Client: The target is bacterial 6-carboxy-5,6,7,8-tetrahydropterin synthase: MFHISKEFHFSASHQLTSLPPNHQCARQHGHNYIVVVELSAKELDALGFVRDYHDLAPLKRYIDESFDHRHLNDVLGHEKVTAECLARHFYEWCKARLPQTTAVRVSETPKTWAEYRP

The starting design is a 78-residue minibinder: SLRNLEKADWKEIEYEGKKVEVWVYRDKNGKYYFTAFEKDPEGNEMWAIDAEPVLKYVRENGLLSLFDEKIAEAIKAV

Modelled complex:
């Protein structure tokens, strides 16, 4: 099976209000997020591709318009604004538009990753 | 809640020896709202801080020119 991926970036704030008040992440803070979308196929197309990377332009536009420099609790309409929940959110958004979508990974820090792979 | 506000701008400045980002929003009536975040030295994390002292610093230290005219006027009114 062939795999390709593309990396996207945004800055956003969030607050995990279900944590104890003295927990560091219970107060409002923000991250520089990295989103990696994986697309996969068993067979390549006539040009030798899994998918044209330009077909991810709608995702870049979605991130830039709706997530970048926004408060994630407001964007998602709920308080579960973890990297895991973001990974699933972007997976579902991509899968509905790009059938080759196999996983999404989200990073809040350079060394920590959450992945949704159904 | 910033849910129904339009993003108008964001700018990074030096404030008290630290990198601070000011985020600017506008409602449908043209009213402006400001939030501020202090960034860690590596820029990986940021923490909400009171915006008003940062906006005062912007007014008093010649930083209004970073912003367009409408935003600069709103900062003066705070």
């Amino acid at each position: 099976m062939f795999h390709i991926s593309k990396e996207f970036h945004f800055s956003a704030s969030h607050q995990l209000t279900s944590l104890p008040p003295n927990h560091q992440c219970a107060r409002q803070h923000g991250h520089n997020y990295i989103v990696v979308v994986e697309l996969s196929a068993k067979e390549l197309d006539a040009l030798g591709f899994v998918r044209d990377y330009h077909d991810l332009a709608p995702l870049k536009r979605y991130i830039d318009e709706s997530f970048d420099h926004r408060h994630l609790n407001d964007v998602l309409g709920h308080e579960k604004v973890t990297a895991e929940c973001l990974a699933r959110h972007f997976y579902e958004w991509c899968k509905a538009r790009l059938p080759q979508t196999t996983a999404v990974r989200v990073s809040e820090t350079p060394k920590t990753w959450a992945e949704y792979r159904p | 809640s910033l849910r129904n506000l339009e993003k108008a701008d964001w700018k990074e400045i030096e404030y008290e020896g630290k990198k601070v980002e000011v985020w600017v929003y506008r409602d449908k009536n043209g009213k402006y709202y400001f939030t501020a975040f202090e960034k860690d030295p590596e820029g990986n994390e940021m923490w909400a801080i009171d915006a008003e002292p940062v906006l005062k610093y912007v007014r008093e230290n010649g930083l209004l020119s970073l912003f367009d005219e409408k935003i600069a006027e709103a900062i003066k009114a705070v």

Where do they meet?

Consultant: The site includes the target's strand residues Ser11 to Ser13 and His29 to Asn32, the loop from Asp68 to His71, and nearby Gln24, Gln28, Asp64, Asp74 and Pro110. The binder presents a four-stranded sheet and its N-terminal loop. All structures and outcomes here are computed, so each verdict reflects a predicted interface rather than an experiment.

Client: What does mutating the binder's Glu6 to Tyr do? It sits in the first strand and only grazes the target's Arg70.

Consultant: Predicted binding is essentially unchanged. Tyr6 grazes Arg70 too, suggesting that this side chain contributes little. The starting design remains the incumbent, the best so far.

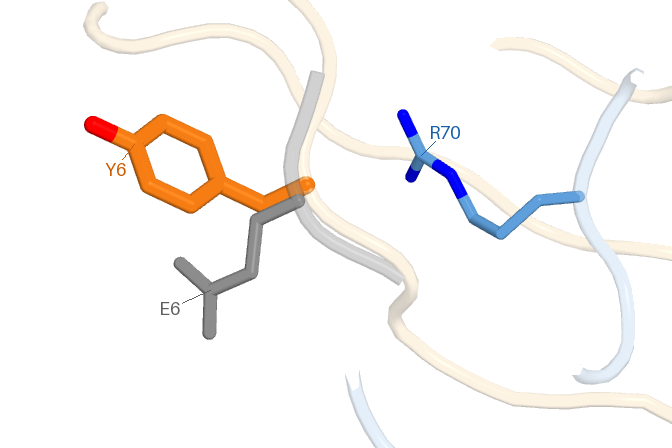
Glu6 to Tyr beside Arg70, with the old side chain gray, the new one orange and the target's residues blue. Throughout, dashed lines are the polar contacts of just the one model drawn; the text goes by what most predictions agree on, which may be fewer bonds.

Client: And Trp23 to His? In the binder's second strand, it rests against the target's Ala12, Ser13 and His69.

Consultant: That variant scores far below the incumbent, and no reliable bound arrangement emerges. The broad indole probably bridges the target's strand and loop in a way the smaller, more polar histidine cannot.

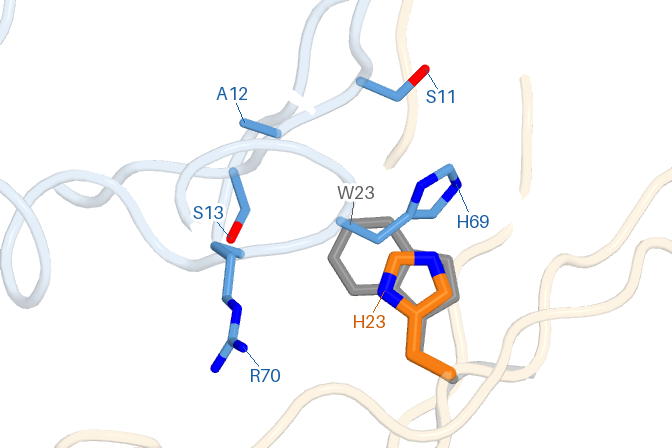
Trp23 to His, with the target's Ser11, Ala12, Ser13, His69 and Arg70.

Client: Take Leu5 to Ser with Met46 to Ser. The backbone of loop residue Leu5 hydrogen-bonds to the target's Arg70. Met46, in the fourth strand, lies against the target's Gly30 and pairs with it backbone to backbone.

Consultant: They score about level with the incumbent, which stays. Ser5 only brushes Arg70, and the binder's Leu2 loses a backbone bond to the target's Asp74, but the binder's Trp23 now touches Arg70. Ser46 retains the pairing and adds a hydrogen bond to Gly30's backbone. Gains and losses may cancel.

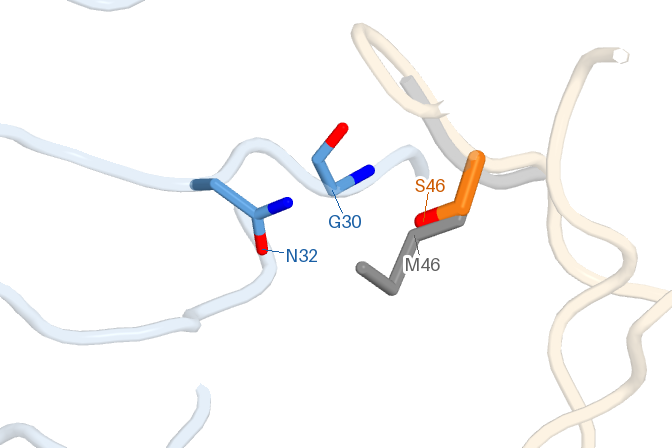
Met46 to Ser, near the target's Gly30 and Asn32.

Client: What about Lys7 to Met with Tyr25 to Phe? Lys7, in the first strand, hydrogen-bonds to the backbone of the target's Asp64 and Asp68 and leans on His69. Tyr25, in the second, bonds to His69's backbone.

Consultant: Predicted binding is weaker, with no trustworthy placement of the binder. Both mutations remove hydrogen-bonding groups, an amine and a hydroxyl, which plausibly anchor the binder to that stretch of backbone. Their effects cannot be separated.

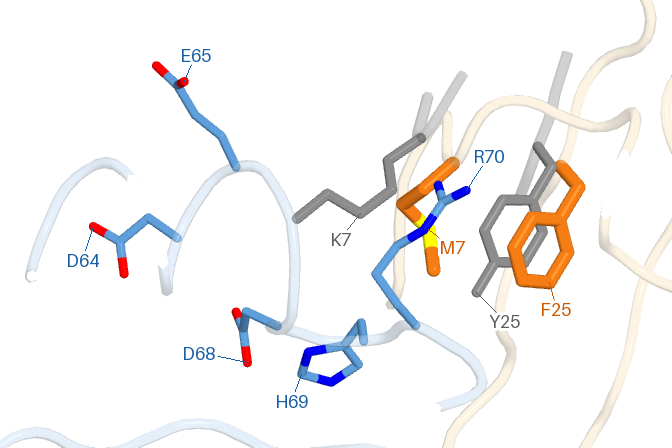
Lys7 to Met and Tyr25 to Phe, with the target's Asp64, Glu65, Asp68, His69 and Arg70.

Client: In the N-terminal loop, Arg3 lies against the target's Asp74. Suppose Arg3 goes to His?

Consultant: The prediction hardly moves, so Arg3 stays. His3 also lies against Asp74, which suggests that this contact does not need a full positive charge.

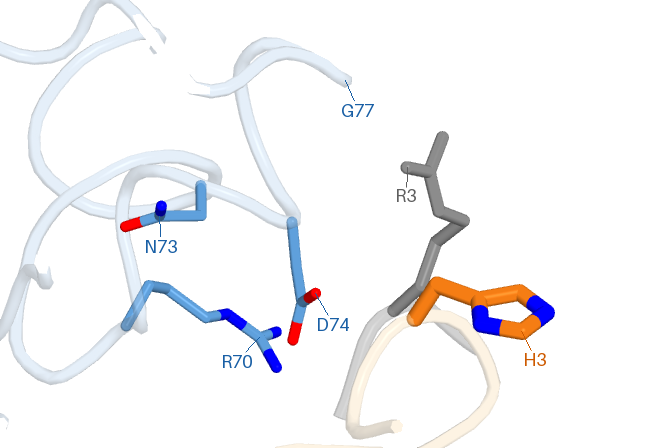
Arg3 to His, among the target's Arg70, Asn73, Asp74 and Gly77.

Client: How does Met46 to Gln fare, given methionine's packing and backbone pairing with the target's Gly30?

Consultant: It is expected to be a weaker binder, and its position on the target is uncertain. Serine is tolerated in the earlier double variant, so polarity alone is an unlikely cause. Perhaps a long side chain ending in an amide finds no partner there.

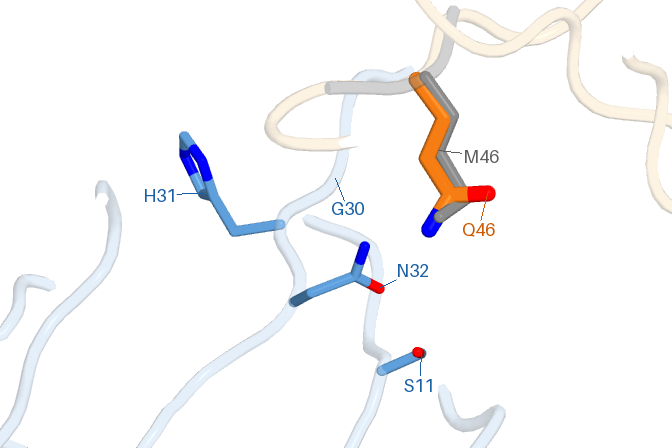
Met46 to Gln, beside the target's Ser11, Gly30, His31 and Asn32.

Client: Consider Ser1 to Asp with Phe37 to Thr. Ser1 hydrogen-bonds to the target's Asp74, and Phe37, in the third strand, covers the target's Ser13 and Gln28.

Consultant: Predicted binding is reduced, and the complex has no dependable geometry. Asp1 could repel Asp74, and threonine offers much less packing surface than a phenyl ring. Either or both may be responsible.

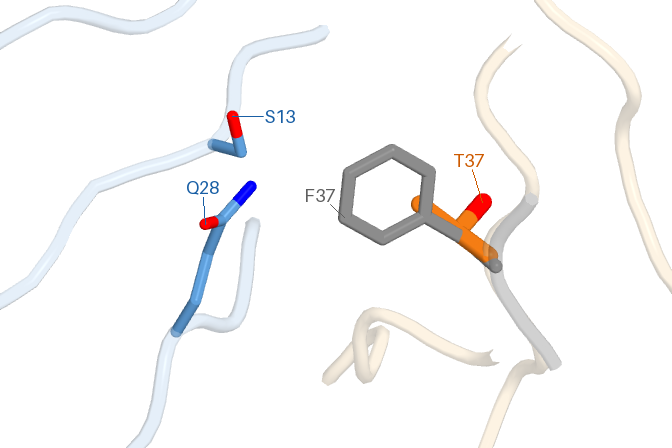
Phe37 to Thr, with the target's Ser13 and Gln28.

Client: What of Val24 to Ile with Asn44 to Tyr? The binder's Val24, in the second strand, makes no consistent target contact, while Asn44, in a loop, touches the target's Pro110.

Consultant: This variant scores above the incumbent and replaces it, so both mutations carry forward. Tyr44 sits against Pro110, and aromatic rings often stack well on proline. Ile24 still has no regular partner on the target, though it might help the binder's own packing, so neither mutation can take sole credit.

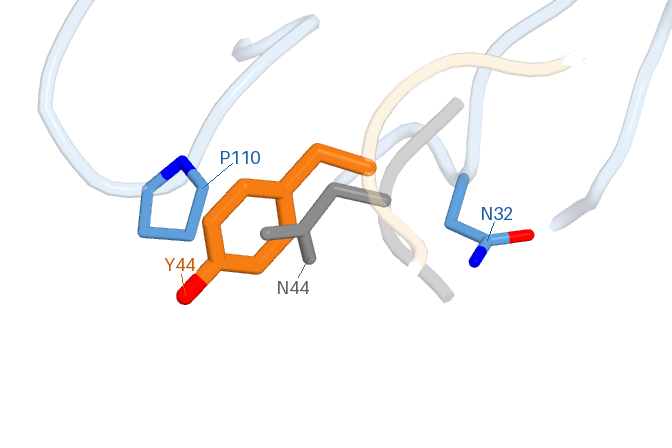
Asn44 to Tyr, near the target's Asn32 and Pro110.

Client: Then Lys7 to Asp with Tyr44 to Phe? Besides its backbone partners, Lys7 now touches the target's His69 and the similarly charged Arg70. Tyr44 rests on Pro110.

Consultant: The pair scores below the incumbent. Phe44 still rests on Pro110, but Asp7 loses the hydrogen bonds and scarcely reaches Arg70. That makes position 7 the likelier cause, although the missing tyrosine hydroxyl may matter too.

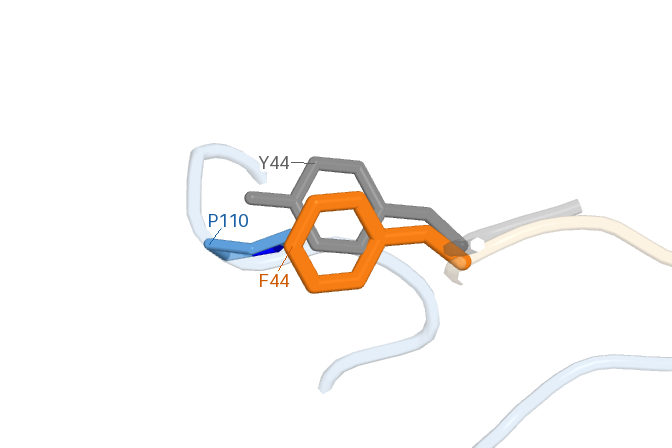
Tyr44 to Phe, beside the target's Pro110.

Client: Arg3 still lies against the target's Asp74. What happens with Arg3 to Tyr?

Consultant: Predicted binding is much stronger, and this becomes the incumbent. Tyr3 takes up different partners: it hydrogen-bonds to the target's Gln28, packs against Gln28, Arg70 and His71, and bonds to Arg70 through its backbone. A long aromatic side chain with a polar tip seems able to tie these loops together, where arginine and histidine stay by Asp74.

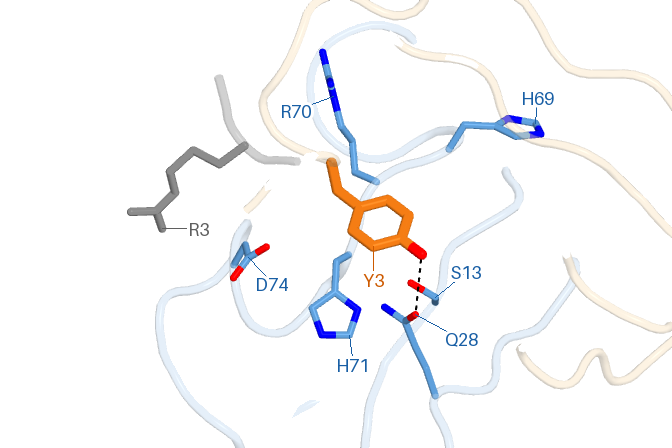
Arg3 to Tyr, with the old binder laid onto the new pose and the target's Ser13, Gln28, His69, Arg70, His71 and Asp74 drawn.

Client: And Trp47 to Tyr, where the fourth strand meets the target's His29?

Consultant: There is no appreciable change in predicted binding, and Trp47 is retained. Tyr47 also packs against His29, so either aromatic ring appears sufficient.

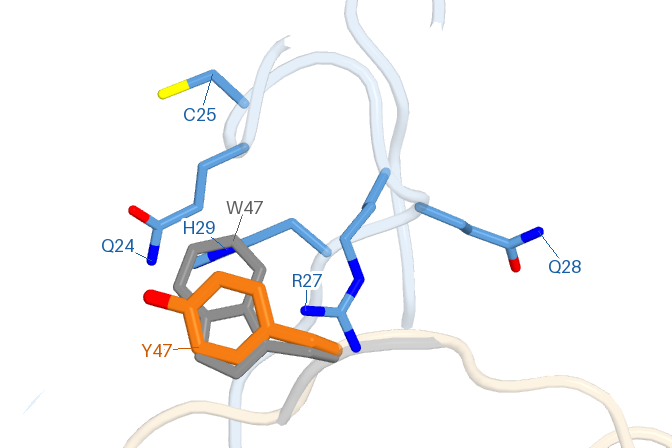
Trp47 to Tyr, with the target's Gln24, Cys25, Arg27, Gln28 and His29.

Client: What about Tyr3 to Lys, given tyrosine's contacts with the target's Gln28, Arg70 and His71?

Consultant: Lysine scores below tyrosine. Lys3 gives up those contacts and lies against Asp74, as arginine does. Having an opposite charge nearby apparently does not make up for the ring and its hydrogen bond.

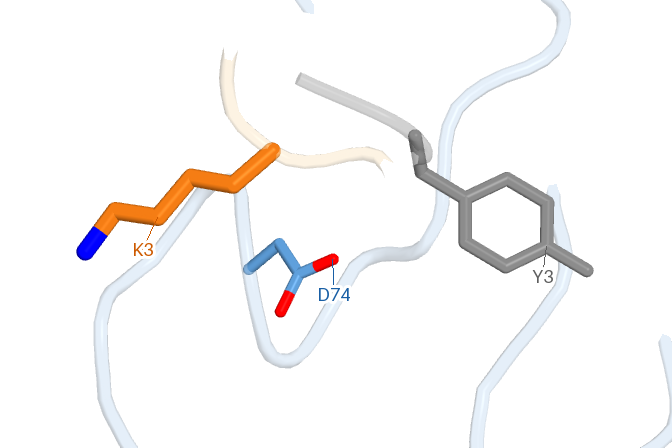
Tyr3 to Lys, with the old binder laid onto the new pose and the target's Asp74 drawn.

Client: Take Phe37 to Gln with Glu45 to Asp. Phe37 covers the target's Ser13 and Gln28, and Glu45, in the fourth strand, lies against its His31.

Consultant: Predicted binding is sharply reduced. Gln37 has no stable contact, and the binder's Tyr3 stops packing on Gln28. This outcome comes despite a hydrogen bond from Asp45 to His31, packing of the binder's Met46 on His31, and backbone pairing of Tyr44 with the target's Asn32. Both variants lacking Phe37 do worse, pointing to its ring, though neither isolates it.

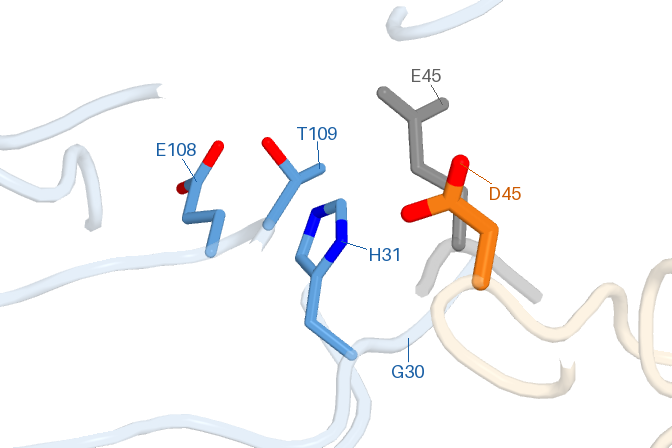
Glu45 to Asp, among the target's Gly30, His31, Glu108 and Thr109.

Client: How about Lys7 to Gln alone? Lysine bonds to the backbone of the target's Asp64 and Asp68, and touches His69 and the positive Arg70.

Consultant: This is expected to be a weaker binder. Gln7 bonds to the backbone of Asp68 and His69 and touches Arg70, but no longer reaches Asp64. The binder's Tyr44 again pairs with Asn32. Lysine's long reach and charged amine probably suit those backbone carbonyls well enough to outweigh any repulsion from Arg70, which fits the methionine and aspartate variants too.

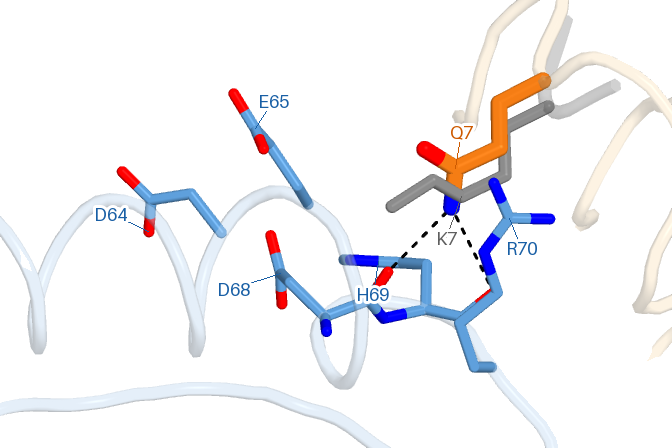
Lys7 to Gln, with the target's Asp64, Glu65, Asp68, His69 and Arg70.

Client: And Trp10 to Asn with Ala48 to Thr? Trp10, in the first strand, leans on the target's His69. Ala48, in the fourth, nestles against Gln28 and bonds through its backbone to Arg27 and Gln28.

Consultant: Together they score far below the incumbent. Asn10 touches and hydrogen-bonds to His69, and Thr48 touches Gln28 and bonds to its backbone, but the main-chain bonds at position 48 are gone. The binder also loses Glu21's bond to His69 and Phe37's contact with Gln28. Branched threonine may disturb the pairing, or the missing indole may loosen the fit around His69.

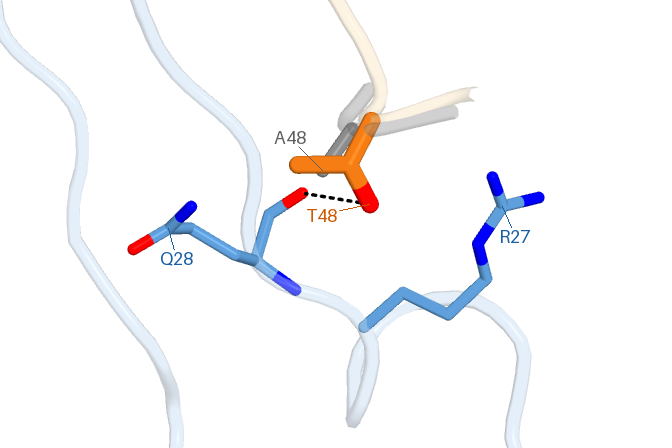
Ala48 to Thr, beside the target's Arg27 and Gln28.

Client: What about Trp10 to His with Tyr44 to Lys? Those rings rest on the target's His69 and Pro110, respectively.

Consultant: Predicted binding is far weaker, and no convincing complex forms. Each mutation shrinks or removes an aromatic surface, which may explain the result. Both variants without Trp10 fall steeply, but each carries another mutation.

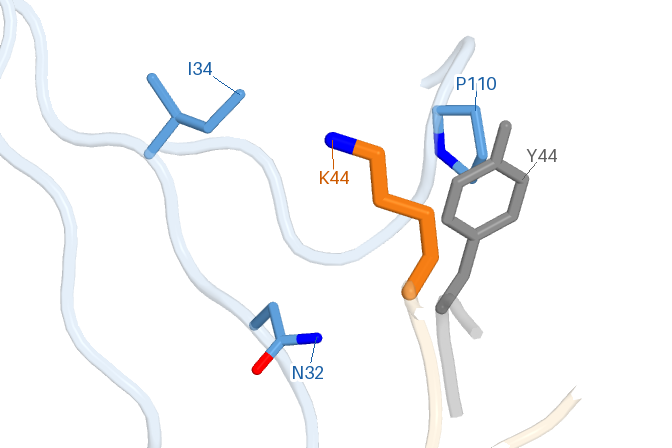
Tyr44 to Lys, near the target's Asn32, Ile34 and Pro110.

Client: And Glu21 to Asp? From the binder's second strand, Glu21 hydrogen-bonds to the target's His69.

Consultant: Predicted binding is improved, making this the incumbent. The shorter Asp21 has no lasting target contact. The binder's Met46 gains packing on His31, while Trp23 loses Ser13 and Phe37 loses Gln28. These contacts do not clearly explain the gain.

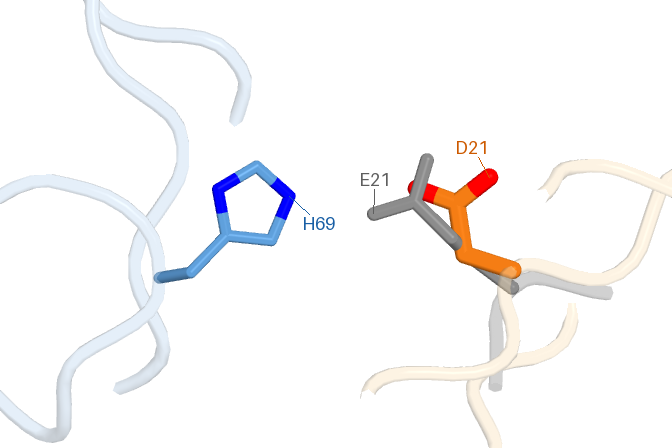
Glu21 to Asp, with the target's His69.

Client: Which design comes out best overall?

Consultant: That one, carrying Arg3 to Tyr, Glu21 to Asp, Val24 to Ile and Asn44 to Tyr. It scores far above the start, with a confidently predicted interface.

Its sequence is: SLYNLEKADWKEIEYEGKKVDVWIYRDKNGKYYFTAFEKDPEGYEMWAIDAEPVLKYVRENGLLSLFDEKIAEAIKAV

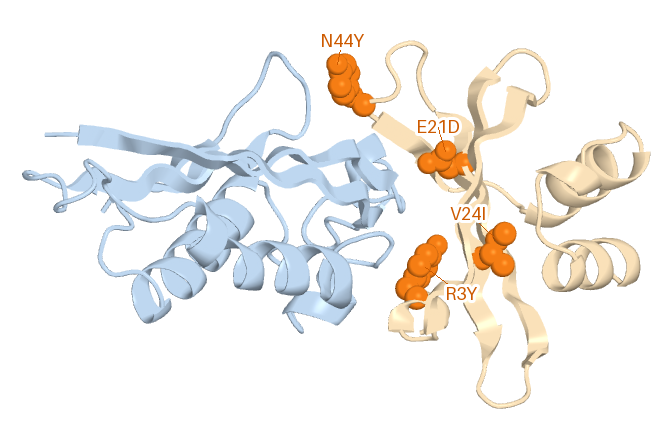
The whole final complex, with the target pale blue, the binder pale orange and the side chains that differ from the start as orange spheres.

Client: So what does this target want from a binder?

Consultant: The predictions favor aromatic packing combined with hydrogen bonds to the target's backbone. The clearest preferences are binder Tyr3 reaching the target's Gln28, Arg70 and His71, Trp23 spanning Ser11, Ala12 and His69, and Lys7 bonding to the backbone of Asp64 and Asp68. Paired mutations give less certain support to Trp10 and Tyr25 at the target's His69, Phe37 at Ser13, and a ring at position 44 against Pro110.

The binder's fourth strand appears to need its backbone pairing with the target's Gly30 and Gln28, with methionine or possibly serine at 46, tryptophan or tyrosine at 47, and probably a small residue at 48. Position 6 looks permissive, and aspartate is preferred to glutamate at 21.

The predictions argue against shrinking the rings at 10, 23 or 37, placing a positive side chain at 3 or glutamine at 46, and replacing Lys7 merely because it sits near a like charge.